Reshaping a nanobody's interface with a Comamonas thioredoxin family protein

Target sequence: MQATAETTTWYVVCLCAQWCSTCRAYAPDFLAQAGLEQVGPAERYLWVDVEAHDDLLGDWDIETFPTLLIAQGDQPVFMGVLPPQIAVLARLVQSYKNEGAAPVGVNAAVAALWQQLRPRLADAK

Starting nanobody sequence: EVQLVESGGGVVQPGGSLRLSCAASGSTIIFQVMAWYRQAPGKQRELVALILYGGFKISADSVKGRFTISRVNAKDTVYLQMNSLRPEDTALYYCYMLGVRRGKRLEYWGQGTLVTVSS

This is the structural model for those sequences.
Amino acid sequence: MQATAETTTWYVVCLCAQWCSTCRAYAPDFLAQAGLEQVGPAERYLWVDVEAHDDLLGDWDIETFPTLLIAQGDQPVFMGVLPPQIAVLARLVQSYKNEGAAPVGVNAAVAALWQQLRPRLADAK
Amino acid sequence: EVQLVESGGGVVQPGGSLRLSCAASGSTIIFQVMAWYRQAPGKQRELVALILYGGFKISADSVKGRFTISRVNAKDTVYLQMNSLRPEDTALYYCYMLGVRRGKRLEYWGQGTLVTVSS
């Protein structure tokens, strides 16, 4: 196993569709939160248009937007929905980073999805 | 099918306390995000407090240190303890549950319980 640098990076991924009005309303707050991130690879906030990755995500039953995926390195810890208030997302992220929260909505299929999705998003940087 | 019934609202003097209750039926709350929202006359509905998966909590800045959300999963009940109440806390308070069923986002709202803070 490589050095721990990538295993300490937190990914906060918002899965959305352009036609979703809740997504369009949420995007400014999500992107502003991404801009508050410190310089360096500690946290990455990634907005993902699910239609741009239909070959991977089309087999997923993601009909509820926004859907959040949170991972540390290769290890997803959360996949599910939240009320579309950025303070709620921030609190959830803190629970995983600082408070030892148990994984939610994660199984082998979610882990496999993340392994395929993450490289696509890293290239988008 | 899913119903949320709030209780505990009333009239209280500034500095007083109230405890709101929200009983859920038709679904267990253990796997759901539960929250309290409020709406004052002429204002938009706003988040007051929320309890996340795993029991982690958030409160709006305007109520931090004064309001505490909690839940008792065995009773399918969520509470809002409101202390040091102020006139600006006057509002209709709504219980909210967010869940997912078969990949669909399902939002449920109670009918609301009125809190009036006045001298």

The site combines a helical stretch of the target (V88, R91, L92, S95), the strand residue F78, and loops carrying T64, V81 to Q85, and E99 to V104. The nanobody meets it mainly through CDR2 and CDR3. Residues are numbered sequentially along each chain, not by an antibody scheme, and every substitution is in the nanobody. All structures and outcomes here come from computation, and none has been measured. Each mutant is built on and compared with the current lead, initially the starting nanobody.

1. L52F, Y96S and R105Y enter together. In CDR2, L52 rests against target R91 and L92. In CDR3, Y96 lies on target P83, while R105 hydrogen-bonds to target T64 and the L82 backbone. Predicted binding is reduced. The mutant has no reliable pose, and the loss cannot be pinned on one substitution.

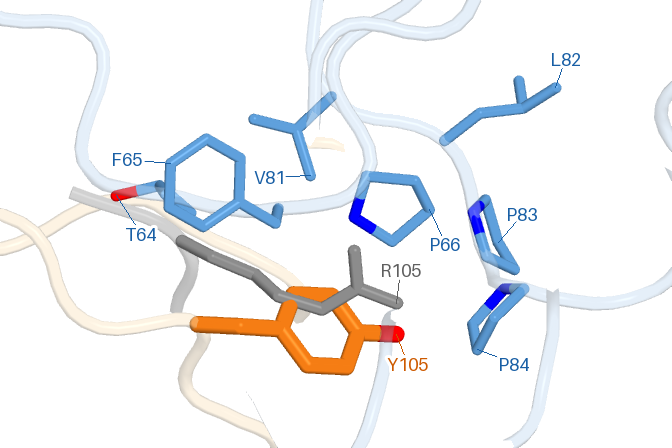
R105Y near target T64, P66 and L82, with the old side chain gray, the new one orange and target residues blue. In every panel, a dashed line is a polar contact in that particular model; the text goes by what most predictions agree on, which may be fewer bonds.

2. F56M replaces a CDR2 ring that touches target R91, S95, E99 and A101. The substitution is predicted to be harmful. No dependable pose emerges, so perhaps a flexible chain cannot stand in for the ring with these neighbors around it.

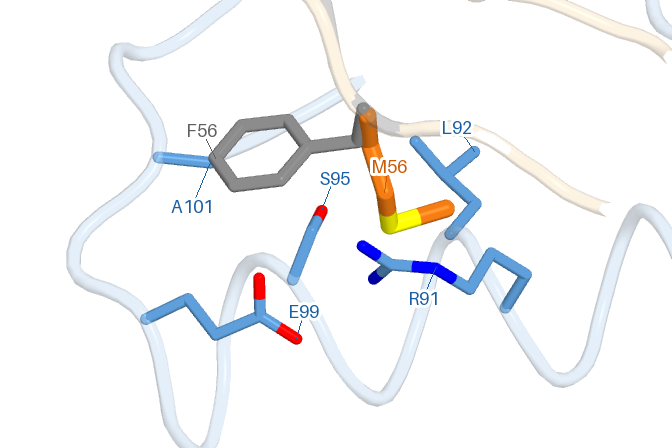
F56M beside target R91, S95, E99 and A101.

3. F56H puts a smaller, polar ring against the same residues. Predicted affinity rises, and this mutant becomes the current lead. H56 hydrogen-bonds to target S95 and touches target Y96 and A101, while nanobody L52 gains contact with target F78 and V104. Histidine probably helps by keeping a flat ring while offering the serine hydroxyl a partner.

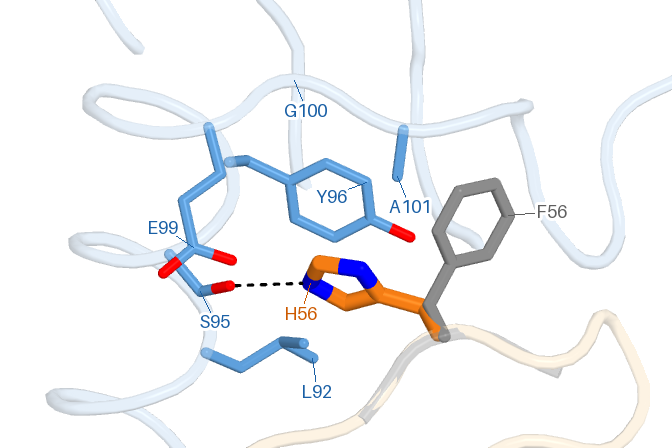
F56H among target S95, Y96 and A101.

4. H56L exchanges that histidine, with its bond to target S95, for a branched hydrocarbon. Predicted affinity falls sharply. The complex cannot be placed with confidence. Leucine has neither the ring shape nor the hydrogen-bonding ability, and either loss may matter.

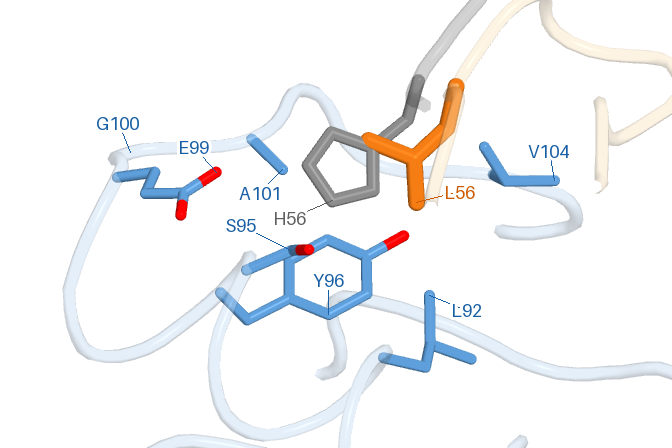
H56L near target S95, Y96 and A101.

5. Y53L, S59W and V100N span two loops. In CDR2, Y53 touches target V104 and S59 only grazes target R91; in CDR3, V100 sits against target T64 and V81. The combination is expected to hurt badly. It gives no trustworthy pose. Lost nonpolar contact or crowding by tryptophan could be responsible, but the effects are not separable.

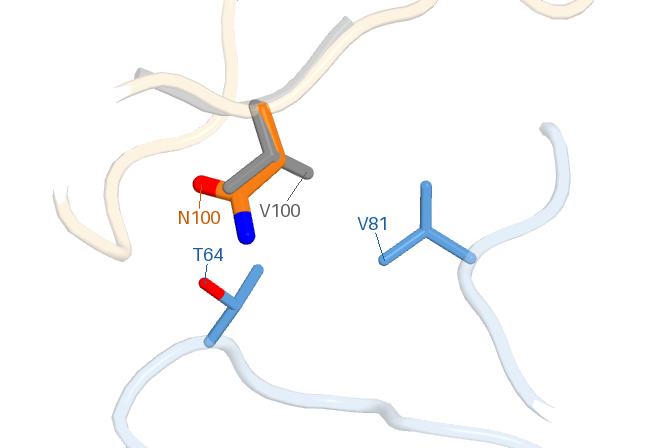
V100N next to target T64 and V81.

6. L52Y, L98I and G103Y come next. L52 contacts target F78, L92 and V104, CDR3's L98 covers target V81, L82 and P83, and the backbone of G103 hydrogen-bonds to target T64. Predicted binding is greatly reduced. With no settled pose to inspect, the candidates include a hydroxyl in a nonpolar pocket, altered branching at 98, and the loss of glycine's backbone freedom.

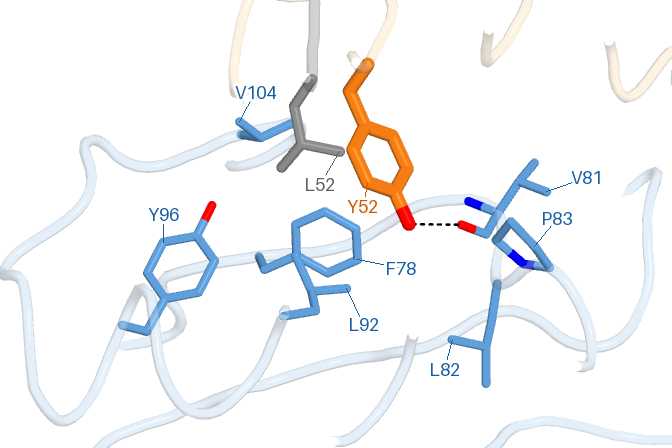
L52Y facing target F78, L82, L92 and V104.

7. Y53R, V100F and R105E alter residues that touch, respectively, target V104, target T64 and V81, and target T64 and the L82 backbone. Together they are predicted to be harmful. R53 now lies on target V81, F100 keeps only T64, and E105 meets T64, F65 and P66 without the hydrogen bond to L82. Nanobody L52 also loses target V104, and H56 loses target Y96. These losses may outweigh the new contacts, though no single cause stands out.

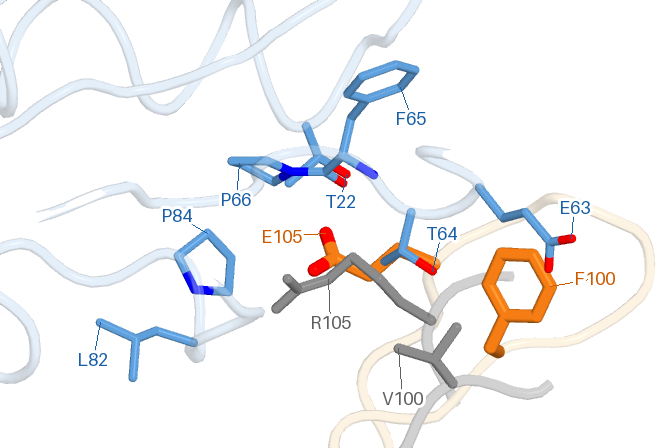
R105E and V100F near target T64, F65, P66 and L82.

8. L52F, now alone, enlarges the residue that contacts target F78, L92 and V104. Predicted binding is essentially unchanged, and the current lead stays. F52 keeps those partners and adds target L82, while nanobody H56 trades target Y96 for V104. The pocket seems to accept a nonpolar ring without rewarding it here.

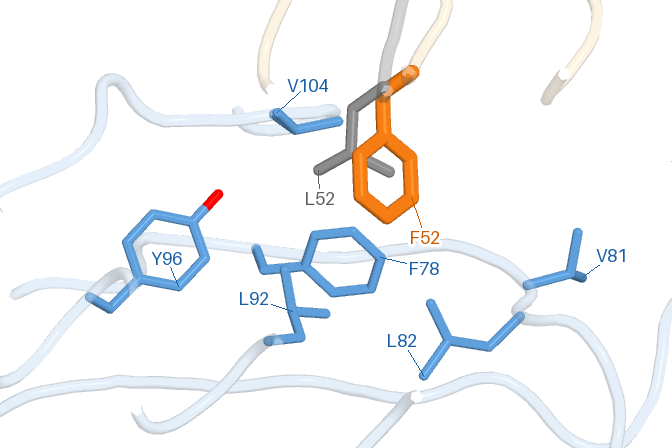
L52F among target F78, L82, L92 and V104.

9. L98N swaps the leucine over target V81, L82 and P83 for an amide of similar size. A steep fall in predicted affinity follows. No convincing pose remains, probably because these nonpolar side chains cannot repay asparagine for the water it would shed.

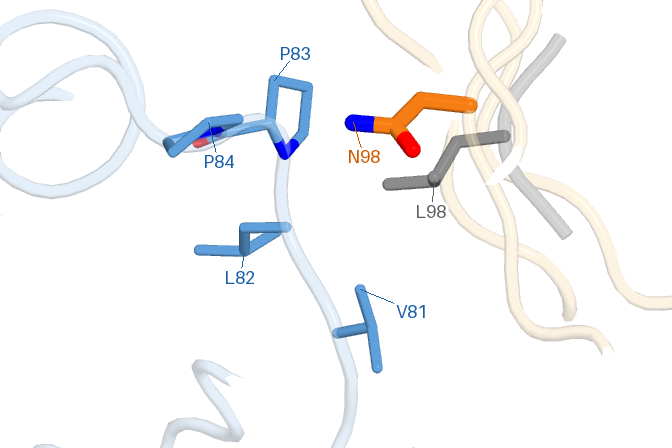
L98N over target V81, L82 and P83.

10. I58G removes a CDR2 side chain that leans on target R91 and L92. This is predicted to be very harmful. The binding geometry becomes uncertain. Glycine would uncover the leucine and the arginine's hydrocarbon stem, and it may also loosen the nanobody backbone.

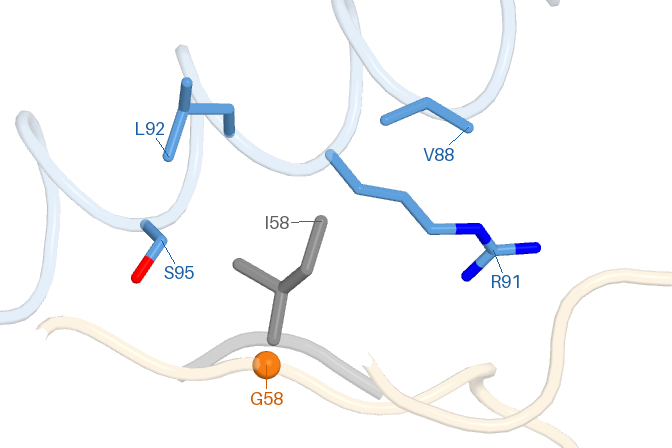
I58G beside target R91 and L92.

11. V33I, L52F and H56M are combined. V33 in CDR1 just brushes target V81 and P83, L52 contacts target F78, L92 and V104, and H56 bonds to target S95. Predicted binding is improved, and all three pass into the current lead. I33 settles on target V81, F52 adds L82, and M56 gives up the S95 bond to lie against target Y96, A101 and V104. Elsewhere, nanobody L47 reaches target V88 and the S59 backbone bonds to target R91, although K64 nears that like-charged arginine and Y53 loses target V104. Since F52 alone is neutral and M56 alone is unfavorable, the predicted gain may come from I33 or from the residues fitting together.

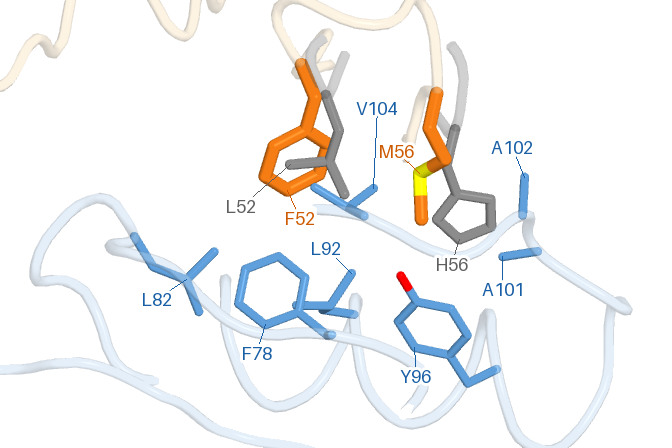
H56M and L52F against target F78, L92, Y96, A101 and V104.

12. F52E, L98I and G103A change the ring among target F78, L82, L92 and V104, the leucine on target V81 to P83, and the glycine bonded to target T64. Predicted affinity falls a long way. The pose is unresolved. Burying a carboxylate is a plausible cause, but the two CDR3 substitutions may contribute.

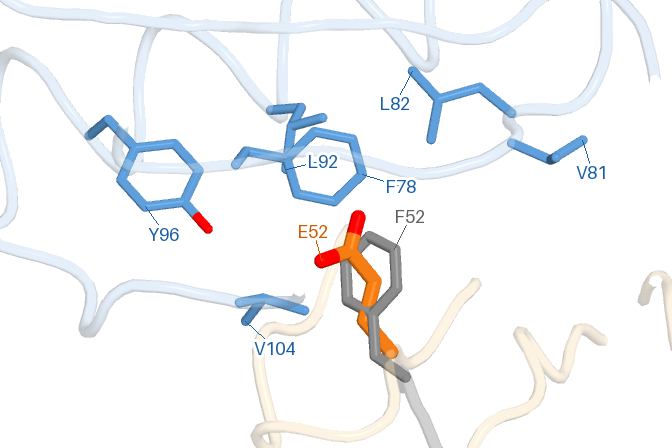
F52E facing target F78, L82, L92 and V104.

13. F52N places a small, neutral amide among target F78, L82, L92 and V104. It is expected to hurt severely. No credible pose is found, which suggests that polarity and lost bulk are enough to upset this pocket, even without a charge.

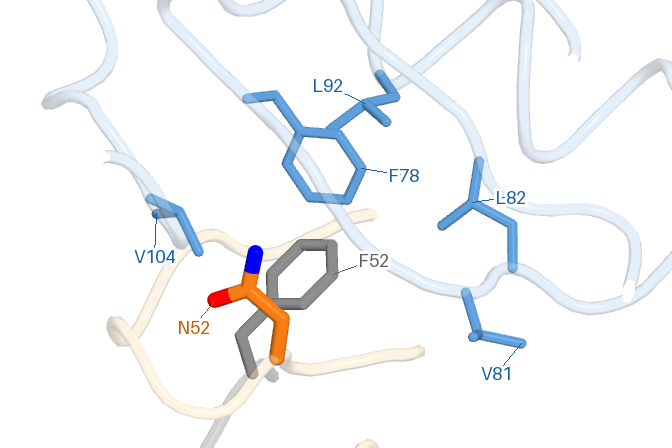
F52N near target F78, L82, L92 and V104.

14. I29L changes a CDR1 residue with no consistent target contact. The substitution is predicted to be helpful and joins the current lead. L29 makes no lasting contact either, but nanobody I33 shifts from target V81 to L82 and P83, while L98 lets go of P83. An indirect adjustment of CDR1 is possible; the contacts do not really explain the gain.

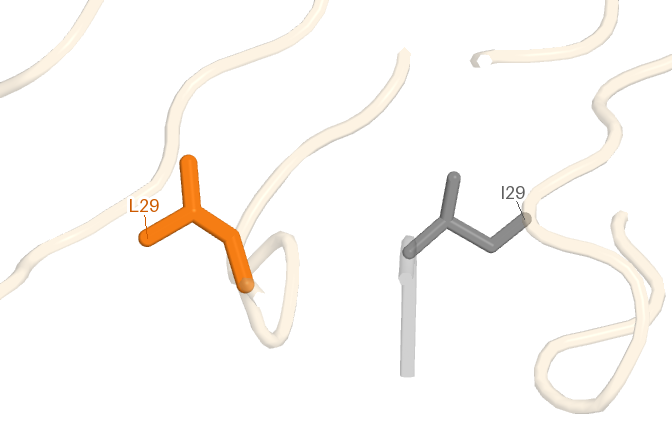
I29L, with no target residue close enough to be drawn.

15. F52R brings a long, positively charged side chain to the position enclosed by target F78, L82, L92 and V104. Predicted binding is strongly reduced. The model offers no firm pose. Arginine has ample bulk, so size alone seems insufficient where a charge would find only nonpolar neighbors.

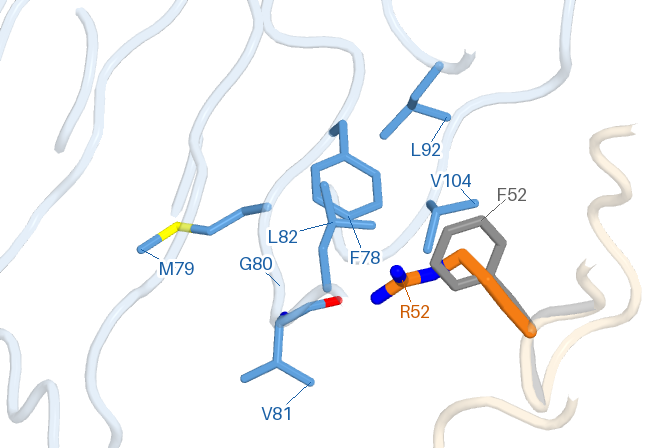
F52R beside target F78, L82, L92 and V104.

16. Y96V shortens the CDR3 residue that lies on target P83. Predicted affinity falls substantially. V96 has no stable target contact, nanobody I33 loses target P83, and L98 slides from target L82 to P83. Aromatic rings stack well on proline, and valine is probably too short to support this cluster.

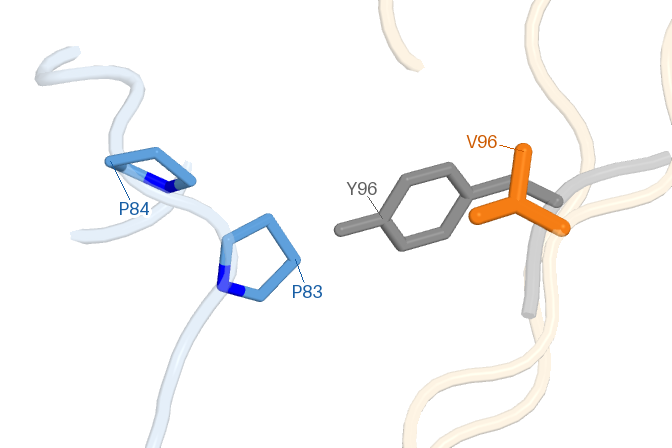
Y96V near target P83 and P84.

17. F52G, I58P and G103L replace the ring in the target F78 pocket, the isoleucine on target R91 and L92, and the glycine bonded to target T64. The set is predicted to be highly harmful. It yields no well-defined pose. An emptied pocket, a backbone constrained by proline and a crowded CDR3 could each play a part.

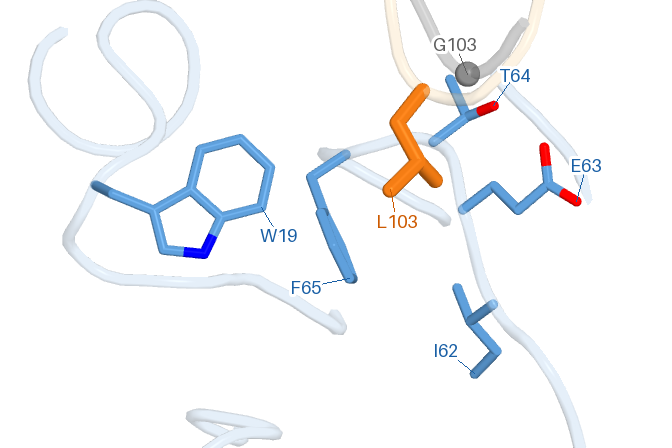
G103L near target E63, T64 and F65.

18. L98Y puts an aromatic ring where leucine touches target V81 and L82. It is expected to hurt, and the current lead stands. Y98 keeps both partners and adds target P83, but nanobody L50 loses P83 and L47 loses target V88. The larger ring may gain its contact by displacing its neighbors.

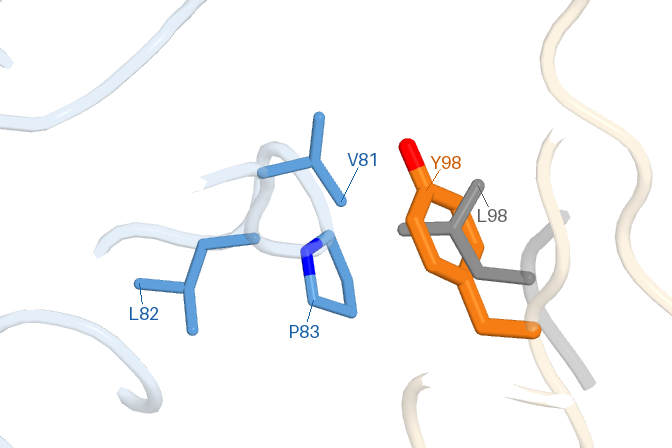
L98Y over target V81, L82 and P83.

The best design overall is mutant 14, which differs from the start by I29L, V33I, L52F and F56M. Its predicted binding is greatly improved over the starting nanobody, and its interface is modelled with confidence.

Final sequence: EVQLVESGGGVVQPGGSLRLSCAASGSTLIFQIMAWYRQAPGKQRELVALIFYGGMKISADSVKGRFTISRVNAKDTVYLQMNSLRPEDTALYYCYMLGVRRGKRLEYWGQGTLVTVSS

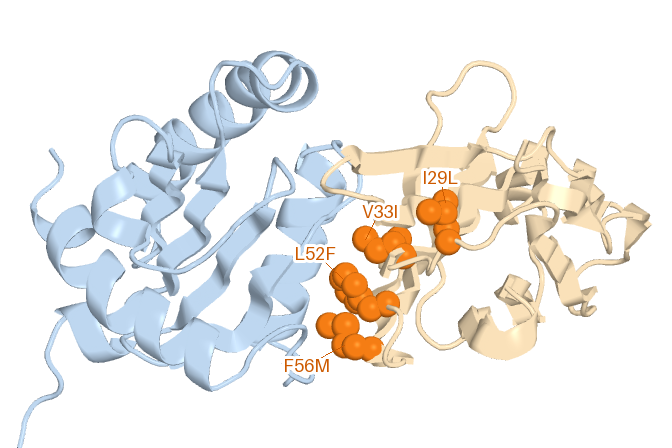
The final complex, with the target pale blue, the nanobody pale orange and the side chains that differ from the start as orange spheres.

For this target, the predictions favor a closely fitted nonpolar core. Nanobody position 52 needs a hydrophobic side chain, leucine or phenylalanine, for the pocket of target F78, L82, L92 and V104. Isoleucine at 58 covers target R91 and L92. The target's V81 to P83 stretch is best served by leucine at 98 and tyrosine at 96, with I33 alongside and L29 apparently helping indirectly. Position 56 depends on its neighbors: histidine is favored in the starting background, where it bonds to target S95, whereas methionine does well in company with I33 and F52.

Polar contacts surround that core in the final model. Nanobody Y37 bonds to target Q85, the backbones of S59 and G103 to target R91 and T64, and R105 to the target L82 backbone. Nanobody D61 and K64 form salt bridges with target R91 and E99, respectively, though each also sits near a like charge. None of these positions is tested alone, so their individual worth is uncertain.

The predictions argue against polar or charged residues at 52, leucine at 56 in the starting background, stripping the side chain from 58, shrinking 96, and making 98 polar or bulkier.